The binder covers a largely helical surface of a MarR family transcriptional regulator from Modestobacter, where leucines and alanines lie among positively charged arginines. It is a 66-residue minibinder with two helices.

Target sequence: MTEQPPAGGPPADSPVMLAILAGRAWEARLNTALRAHGLSLRHLGALGHLAGTPGLSYTDLARRARVTVQSMHATVGTLTELGAVREPGGGRGRAALLEVTDRGHELLATGREVVAALDAEFTAALPPPARAGLALGLLSGLRAAGGPAPAPGPPAD

Starting binder: GPGDPDSPAARFQNALGFVAYFAPPYRAQFDATLREAVEDGSLTPEQAERMRELFLELFGELLAFA

In silico complex, binder last:
């Protein structure tokens, strides 16, 4: 029993370090599970933004998603090929009105089912008080970190 | 760099956009879930109120679209 951990490192139960480790591990699990359904969080996120605020332009949607307009055109292009989004009136460019179709809502519902299955795995060993404590701790930690990330400063090229 | 679809900011917004889709229809269900947690002792009433307040502070803009 002669070795000791280096002084000044984070403790093994550091909430910040555990949140980073758990977040990365479970994001990887989520990505794998979504890919098995032909989905990605990038595409579901874009659908969610659009479903929550119908009538966004490509420019507004890209800004909300923190990506370039070019990247958003590519994402929406894939969603259109999947039948998840349409442009009523033959939409053109950034001013086109985008709509989430019934198929798009079905894809969002599938994503919800994937997350629900992962939530069950995540909490399987936790008794109900610990599950509730986990949710409180994560919401509190997210709020302390600044809530939903504010927009970054002006784009840098 | 900024605008990269794989950037931390973009990945955060992907998750937030997906969660946001469920925030308006989820609110009543979330309130019921908190009430049930208080009734079965998983949360104190104070903890449940704090969770509700944190949820609204974090997602309140999205809930206003309901």
């Amino acid at each position: 029993m002669t070795e000791q951990p280096p002084a000044g490192g984070p403790p093994a139960d550091s909430p910040v370090m555990l949140a980073i480790l758990a977040g990365r591990a479970w994001e990887a699990r989520l990505n794998t599970a979504l890919r098995a359904h032909g989905l990605s969080l990038r595409h579901l996120g874009a659908l969610g933004h659009l479903a929550g605020t119908p009538g966004l332009s490509y420019t507004d949607l890209a800004r909300r998603a923190r990506v370039t307009v070019q990247s958003m055109h590519a994402t929406v292009g894939t969603l259109t090929e999947l039948g998840a989004v349409r442009e009523p009136g033959g939409g053109r460019g950034r001013a086109a009105l985008l709509e989430v179709t019934d198929r798009g809502h079905e894809l969002l519902a599938t994503g919800r089912e994937v997350v629900a299955a992962l939530d069950a795995e995540f909490t399987a060993a936790l008794p109900p008080p610990a599950r509730a404590g986990l949710a409180l701790g994560l919401l509190s930690g997210l709020r302390a970190a600044g809530g939903p990330a504010p927009a970054p400063g002006p784009p840098a090229d | 760099g900024p605008g990269d679809p794989d950037s931390p900011a973009a990945r955060f917004q992907n998750a937030l956009g997906f969660v946001a889709y469920f925030a308006p229809p989820y609110r009543a269900q979330f309130d019921a879930t908190l009430r049930e947690a208080v009734e079965d002792g998983s949360l104190t009433p104070e903890q449940a109120e704090r969770m509700r307040e944190l949820f609204l502070e974090l997602f309140g803009e999205l809930l206003a679209f309901a």

All structures and binding outcomes here are computational estimates, and none has been measured. Each design is made from, and compared with, the best one so far, called the parent. Substitutions always refer to the binder.

## Design 1

With Tyr21→Lys + Leu58→Phe, predicted binding worsens sharply. In the parent, Tyr21 lies against the target's Ala51 and Leu108 and hydrogen-bonds to His105, while Leu58 sits among target Leu139, Leu142, Arg143 and Pro148. Lysine gives up the ring and phenylalanine adds bulk. The variant cannot be placed reliably, so either could be responsible.

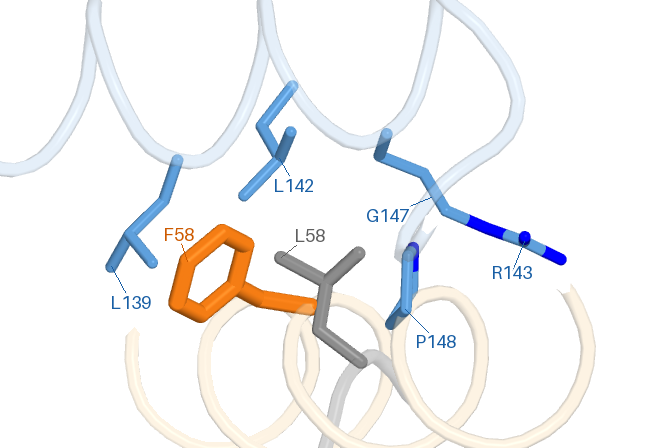
Leu58→Phe laid onto the parent's pose near Leu139, Leu142 and Arg143, with the old side chain gray, the new one orange and target residues blue. Each close-up shows one of several predicted models, with close polar atoms joined by dashes; the text goes by what most predictions agree on, which may be fewer bonds.

## Design 2

If the binder undergoes Gln13→Asp + Phe18→Asp, its complex is predicted to form far more readily. Gln13 has a backbone hydrogen bond to target His49; Asp13 instead forms a salt bridge with target Arg66, keeping contact with Ala65. Asp18 gives up phenylalanine's hydrophobic contacts and only grazes target Leu44 and Gly45.

The binder also shifts, bringing its Phe30 onto target Ala132 and Ala135. The new charge pair is a plausible source of the gain, but cannot be separated from the other changes. This design becomes the parent.

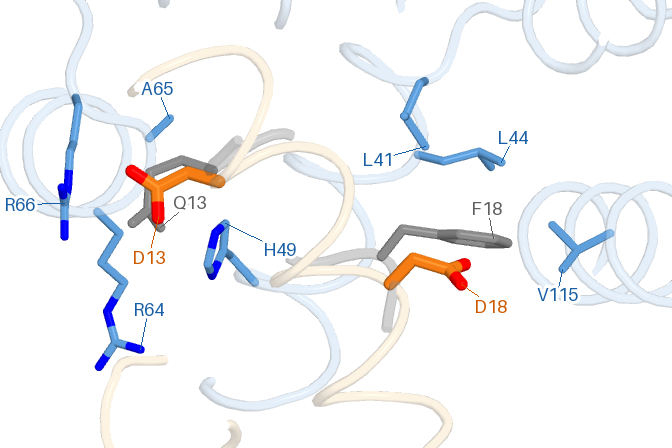
Gln13→Asp + Phe18→Asp, with target Leu41, Leu44, His49, Ala65 and Arg66.

## Design 3

Following Phe30→Val + Phe65→Trp, computed affinity decreases steeply, and no dependable pose emerges. The parent's Phe30, on the first helix, covers target Ala132, Ala135 and Leu136, a patch that valine may be too short to reach. Tryptophan also enlarges the ring that rests on target Gly147.

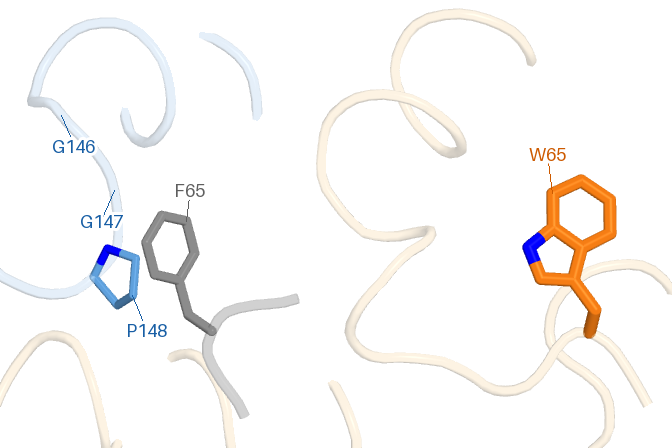
Phe65→Trp laid onto the parent's pose beside target Gly146, Gly147 and Pro148.

## Design 4

As a result of Met51→Val + Leu58→Thr, much predicted affinity is lost. Both residues belong to the second helix, where Met51 meets target Ala132 and Leu136, and Leu58 meets Leu139, Ser140 and Arg143. The shorter, β-branched replacements may weaken both packing and helix, though the new pose is too uncertain to tell.

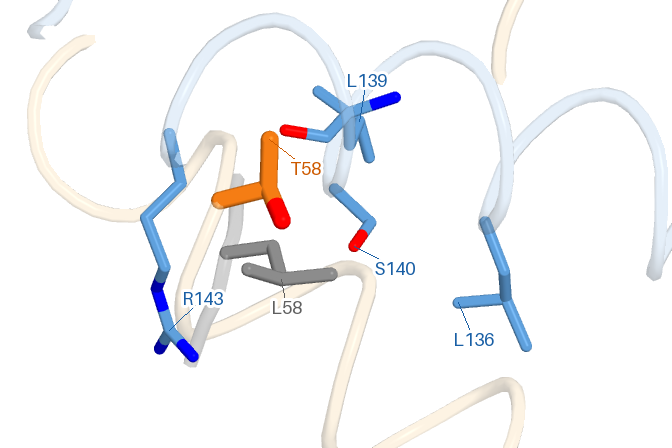
Leu58→Thr laid onto the parent's pose near target Leu139, Ser140 and Arg143.

## Design 5

Variant Phe22→Ser + Glu57→Arg is modelled as a severely compromised binder, with no settled placement. Serine removes a ring that lies against target Leu108 and Arg112. Arginine reverses the charge of Glu57, the salt-bridge partner of target Arg143, and could repel it.

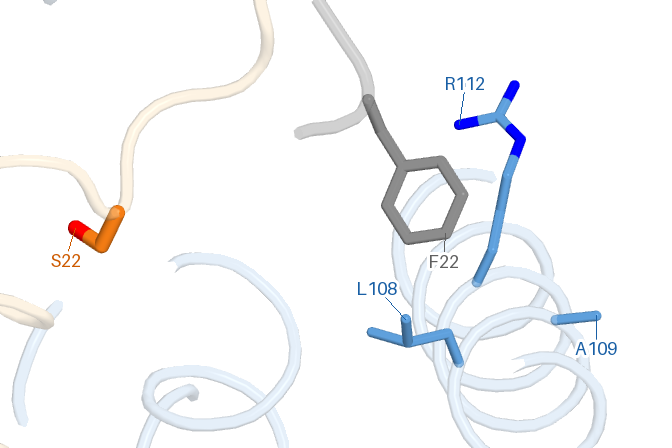
Phe22→Ser laid onto the parent's pose near target Leu108, Ala109 and Arg112.

## Design 6

For predicted binding, Arg11→Trp + Leu58→Tyr is strongly detrimental. Tryptophan cannot replace the salt bridge from Arg11 to target Glu27, and tyrosine may crowd the space beside target Leu139 and Arg143. Without a trustworthy pose, both explanations remain tentative.

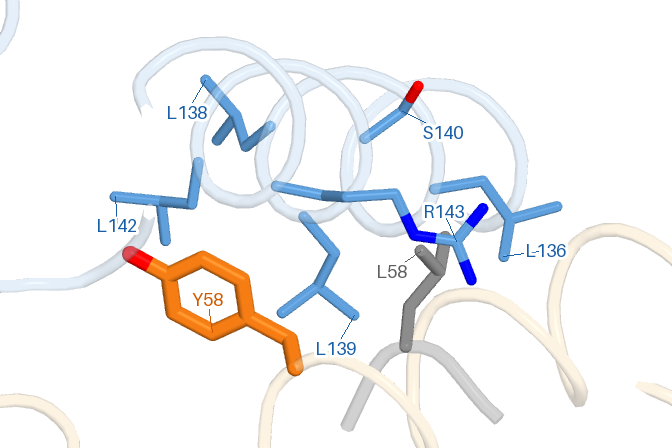
Leu58→Tyr laid onto the parent's pose near target Leu139, Ser140 and Arg143.

## Design 7

With Asp13→Glu + Leu54→Ala, modelled binding worsens greatly. Glu13 keeps the negative charge but loses the salt bridge to target Arg66 and merely brushes His49. Ala54 retains little of leucine's contact with target Leu136. Side-chain length may matter at either position.

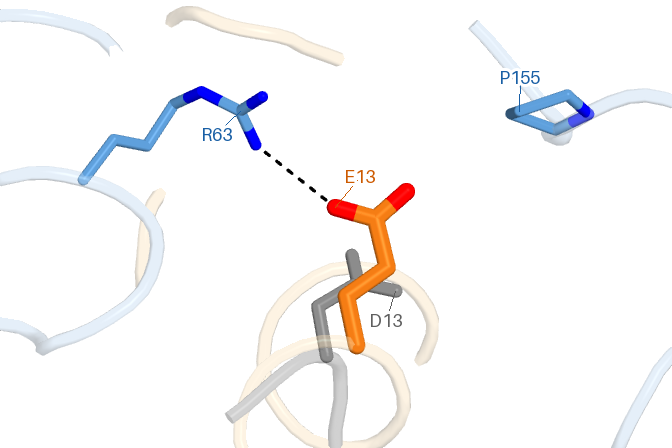
Asp13→Glu, with the old binder laid onto the new pose and target Arg63 and Pro155 drawn.

## Design 8

If the binder undergoes Leu34→Phe + Leu58→Met, the complex is expected to form far less readily, and its arrangement becomes uncertain. Leu34 scarcely reaches target Ala132, while Leu58 lies against target Leu139, Ser140 and Arg143. Even methionine, similar in size and hydrophobicity, now joins the unfavorable Leu58 variants. This suggests a need for leucine's shape, although each variant carries a second substitution.

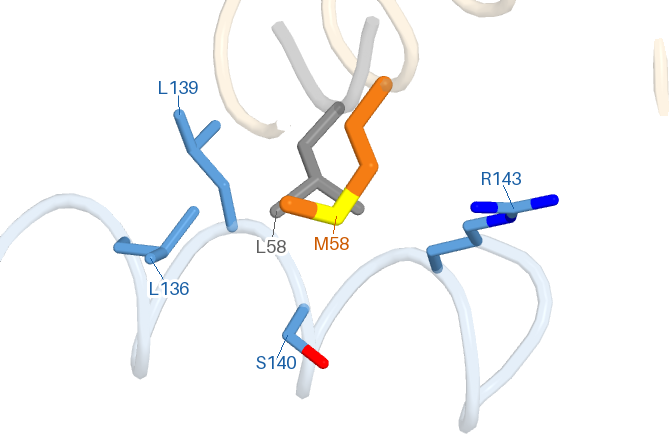
Leu58→Met, with target Leu136, Leu139, Ser140 and Arg143.

## Design 9

Predicted affinity following Asp4→Gln + Phe30→Val decreases markedly, leaving no credible pose. Asp4, in the opening loop, makes only marginal contact with target Arg66 and Val67. Since Phe30→Val also appears in design 3, lost coverage of target Ala132, Ala135 and Leu136 is the likelier cause.

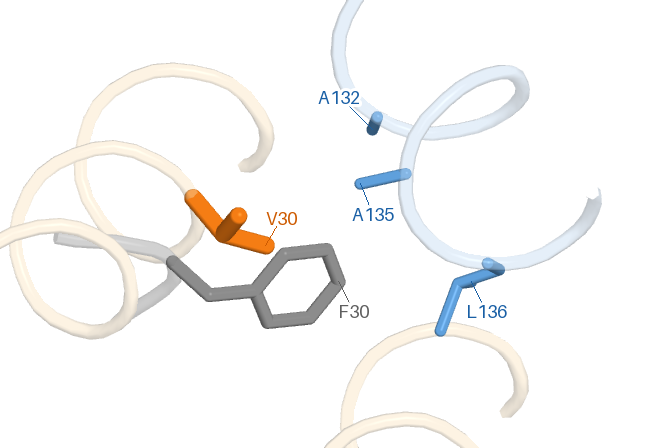
Phe30→Val, with target Ala132, Ala135 and Leu136.

## Design 10

As a result of Phe30→Ile + Phe59→Met, a great deal of computed affinity is lost. Met59 preserves the contact with target Leu139, but Ile30 only skims Ala135. Farther away, the backbone hydrogen bond between binder Gly3 and target Thr68 disappears. As with valine, a branched hydrophobic side chain seems a poor stand-in for the broad ring of Phe30.

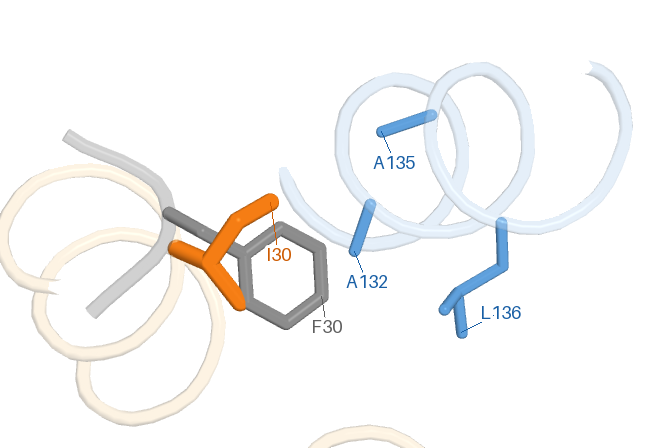
Phe30→Ile, with target Ala132, Ala135 and Leu136.

## Design 11

Variant Gly3→Asn + Phe65→Met is predicted to bind about as well as the parent, which is retained. Asn3 rests against target Thr68 in place of the backbone hydrogen bond, and Met65 still touches target Gly147. Both ends of the binder appear to have some latitude.

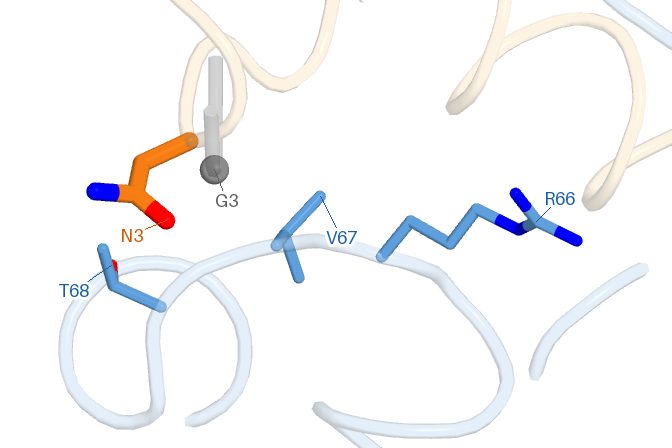
Gly3→Asn, with target Arg66, Val67 and Thr68.

## Design 12

For modelled binding, Asp18→Phe + Leu54→Arg is beneficial. The restored Phe18 reaches target Leu41, Leu44, Gly111, Arg112 and Val115, a mostly nonpolar site that aspartate hardly engages. Arg54 keeps leucine's contact with target Leu136, presumably through its aliphatic stem. Filling the site around position 18 may help, but neither substitution is tested alone. Both carry forward, with Asp13, in the new parent.

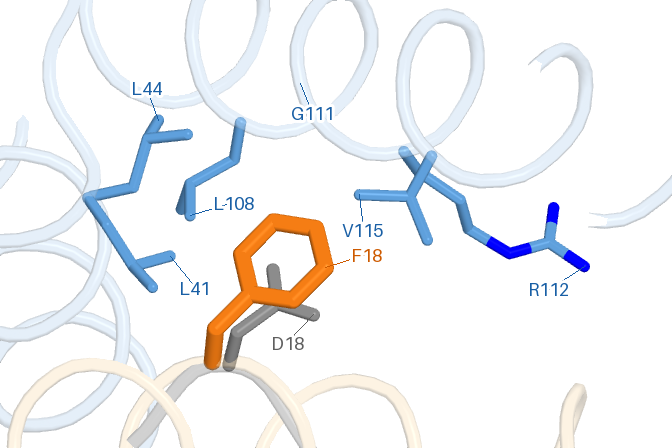
Asp18→Phe, with target Leu41, Leu44, Gly111, Arg112 and Val115.

## Design 13

With Glu53→Arg + Phe65→Arg, predicted binding holds. Position 53 has no persistent target contact with either charge. Arg65 trades packing on target Gly147 and Pro148 for a hydrogen bond to the Gly146 backbone, apparently an even exchange. The parent stays.

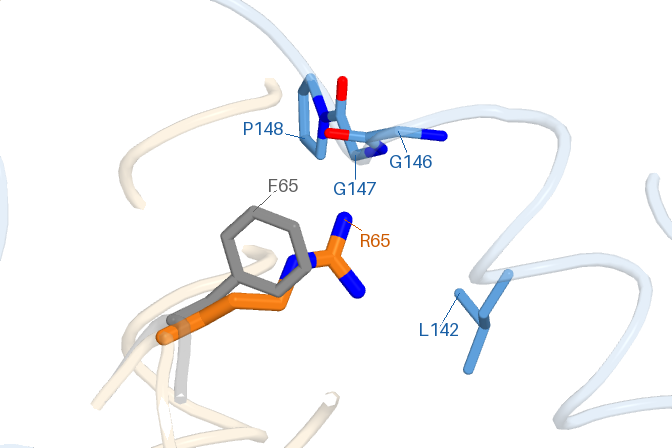
Phe65→Arg, with target Gly146, Gly147 and Pro148.

## Design 14

If the binder undergoes Phe12→Glu + Tyr21→Met, its complex is predicted to form less readily. Glu12 still touches target Pro148 and adds a hydrogen bond to the Ala149 backbone. Met21 keeps target Gly48 and Ala51 but loses Leu108. The salt bridge from binder Asp13 to target Arg66 also breaks, and these losses may outweigh the new contacts.

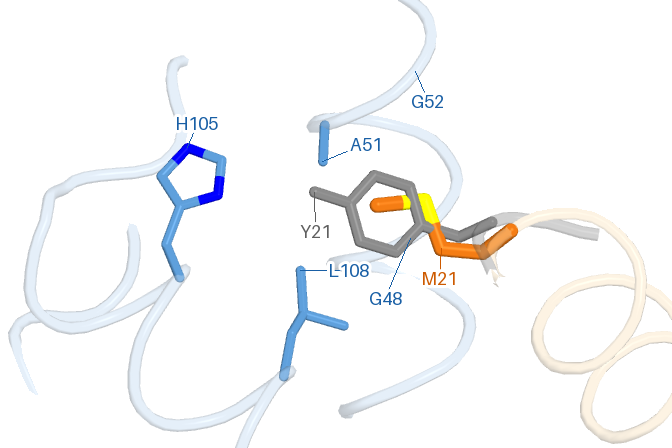
Tyr21→Met, with target Gly48, Ala51, His105 and Leu108.

## Design 15

Computed affinity following Phe18→Val + Pro25→Asn is roughly maintained, and the parent is kept. Of phenylalanine's target contacts, Val18 retains only Leu44, while Asn25 meets target Arg112 as proline does. Binder Asp6 also loses its salt bridge with target Arg42. The contacts do not explain why this costs so little, but they caution against crediting design 12 to the ring alone.

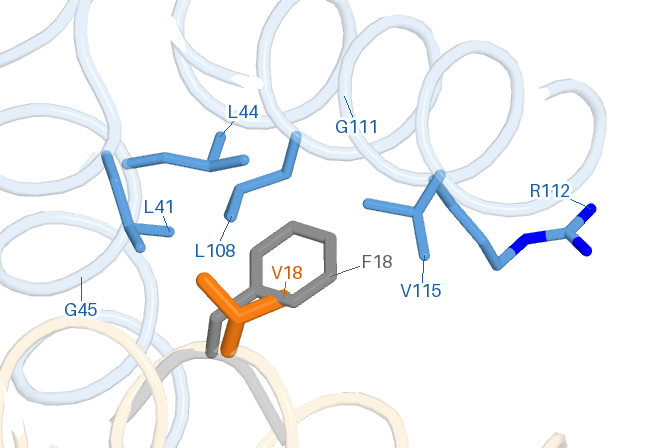
Phe18→Val, with target Leu41, Leu44, Arg112 and Val115.

## Design 16

As a result of Asp4→Glu + Pro5→Asp, predicted affinity is neither appreciably gained nor lost. Glu4 remains at the fringe of target Arg66 and Val67. Asp5 exchanges proline's contact with target Arg42 for a hydrogen bond to Ser71, and binder Gly3 lets go of target Thr68. The loop seems to accept several arrangements, and the parent stands.

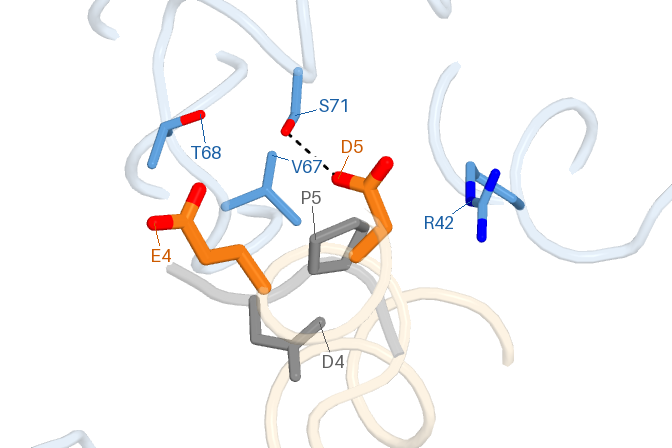
Asp4→Glu + Pro5→Asp, with target Arg42, Val67, Thr68 and Ser71.

## The resulting binder

Design 12 is the best overall, with a confidently modelled interface and far better predicted binding than the start. Because Phe18 is restored, its net substitutions are Gln13→Asp + Leu54→Arg.

Final binder: GPGDPDSPAARFDNALGFVAYFAPPYRAQFDATLREAVEDGSLTPEQAERMRERFLELFGELLAFA

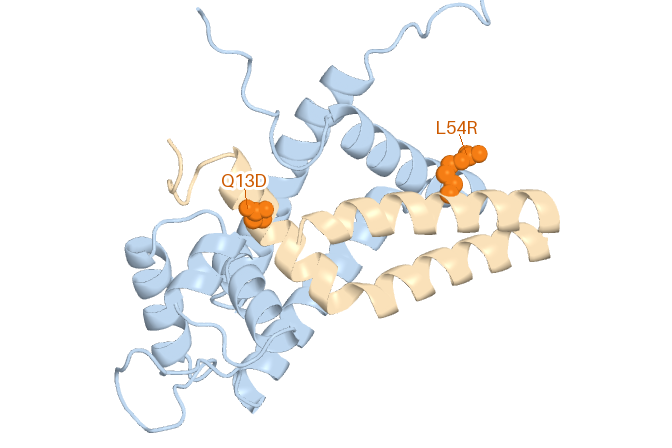
The final complex, with the target pale blue, the binder pale orange and side chains that differ from the start as orange spheres.

## What this target wants

The predictions favor hydrophobic coverage of the target helix running from Ala132 to Arg143. On the binder, this means an aromatic ring at position 30, leucine at 58, and long side chains at 51 and 54, where arginine serves. They also favor keeping binder Tyr21 and Phe22 against target Leu108. Phe18 fills the site by target Leu41 and Val115, though smaller residues can be accommodated there.

The preferred charge pairs are binder Asp13 with target Arg66, binder Arg11 with target Glu27, and binder Glu57 with target Arg143. Binder positions 3 to 5, 53 and 65 offer the most apparent freedom.

The changes to avoid, by these predictions, are shrinking Phe30, replacing Leu58, lengthening Asp13, and removing or reversing those paired charges. Since every design combines substitutions, each preference is an inference, best supported where it recurs, at positions 30 and 58.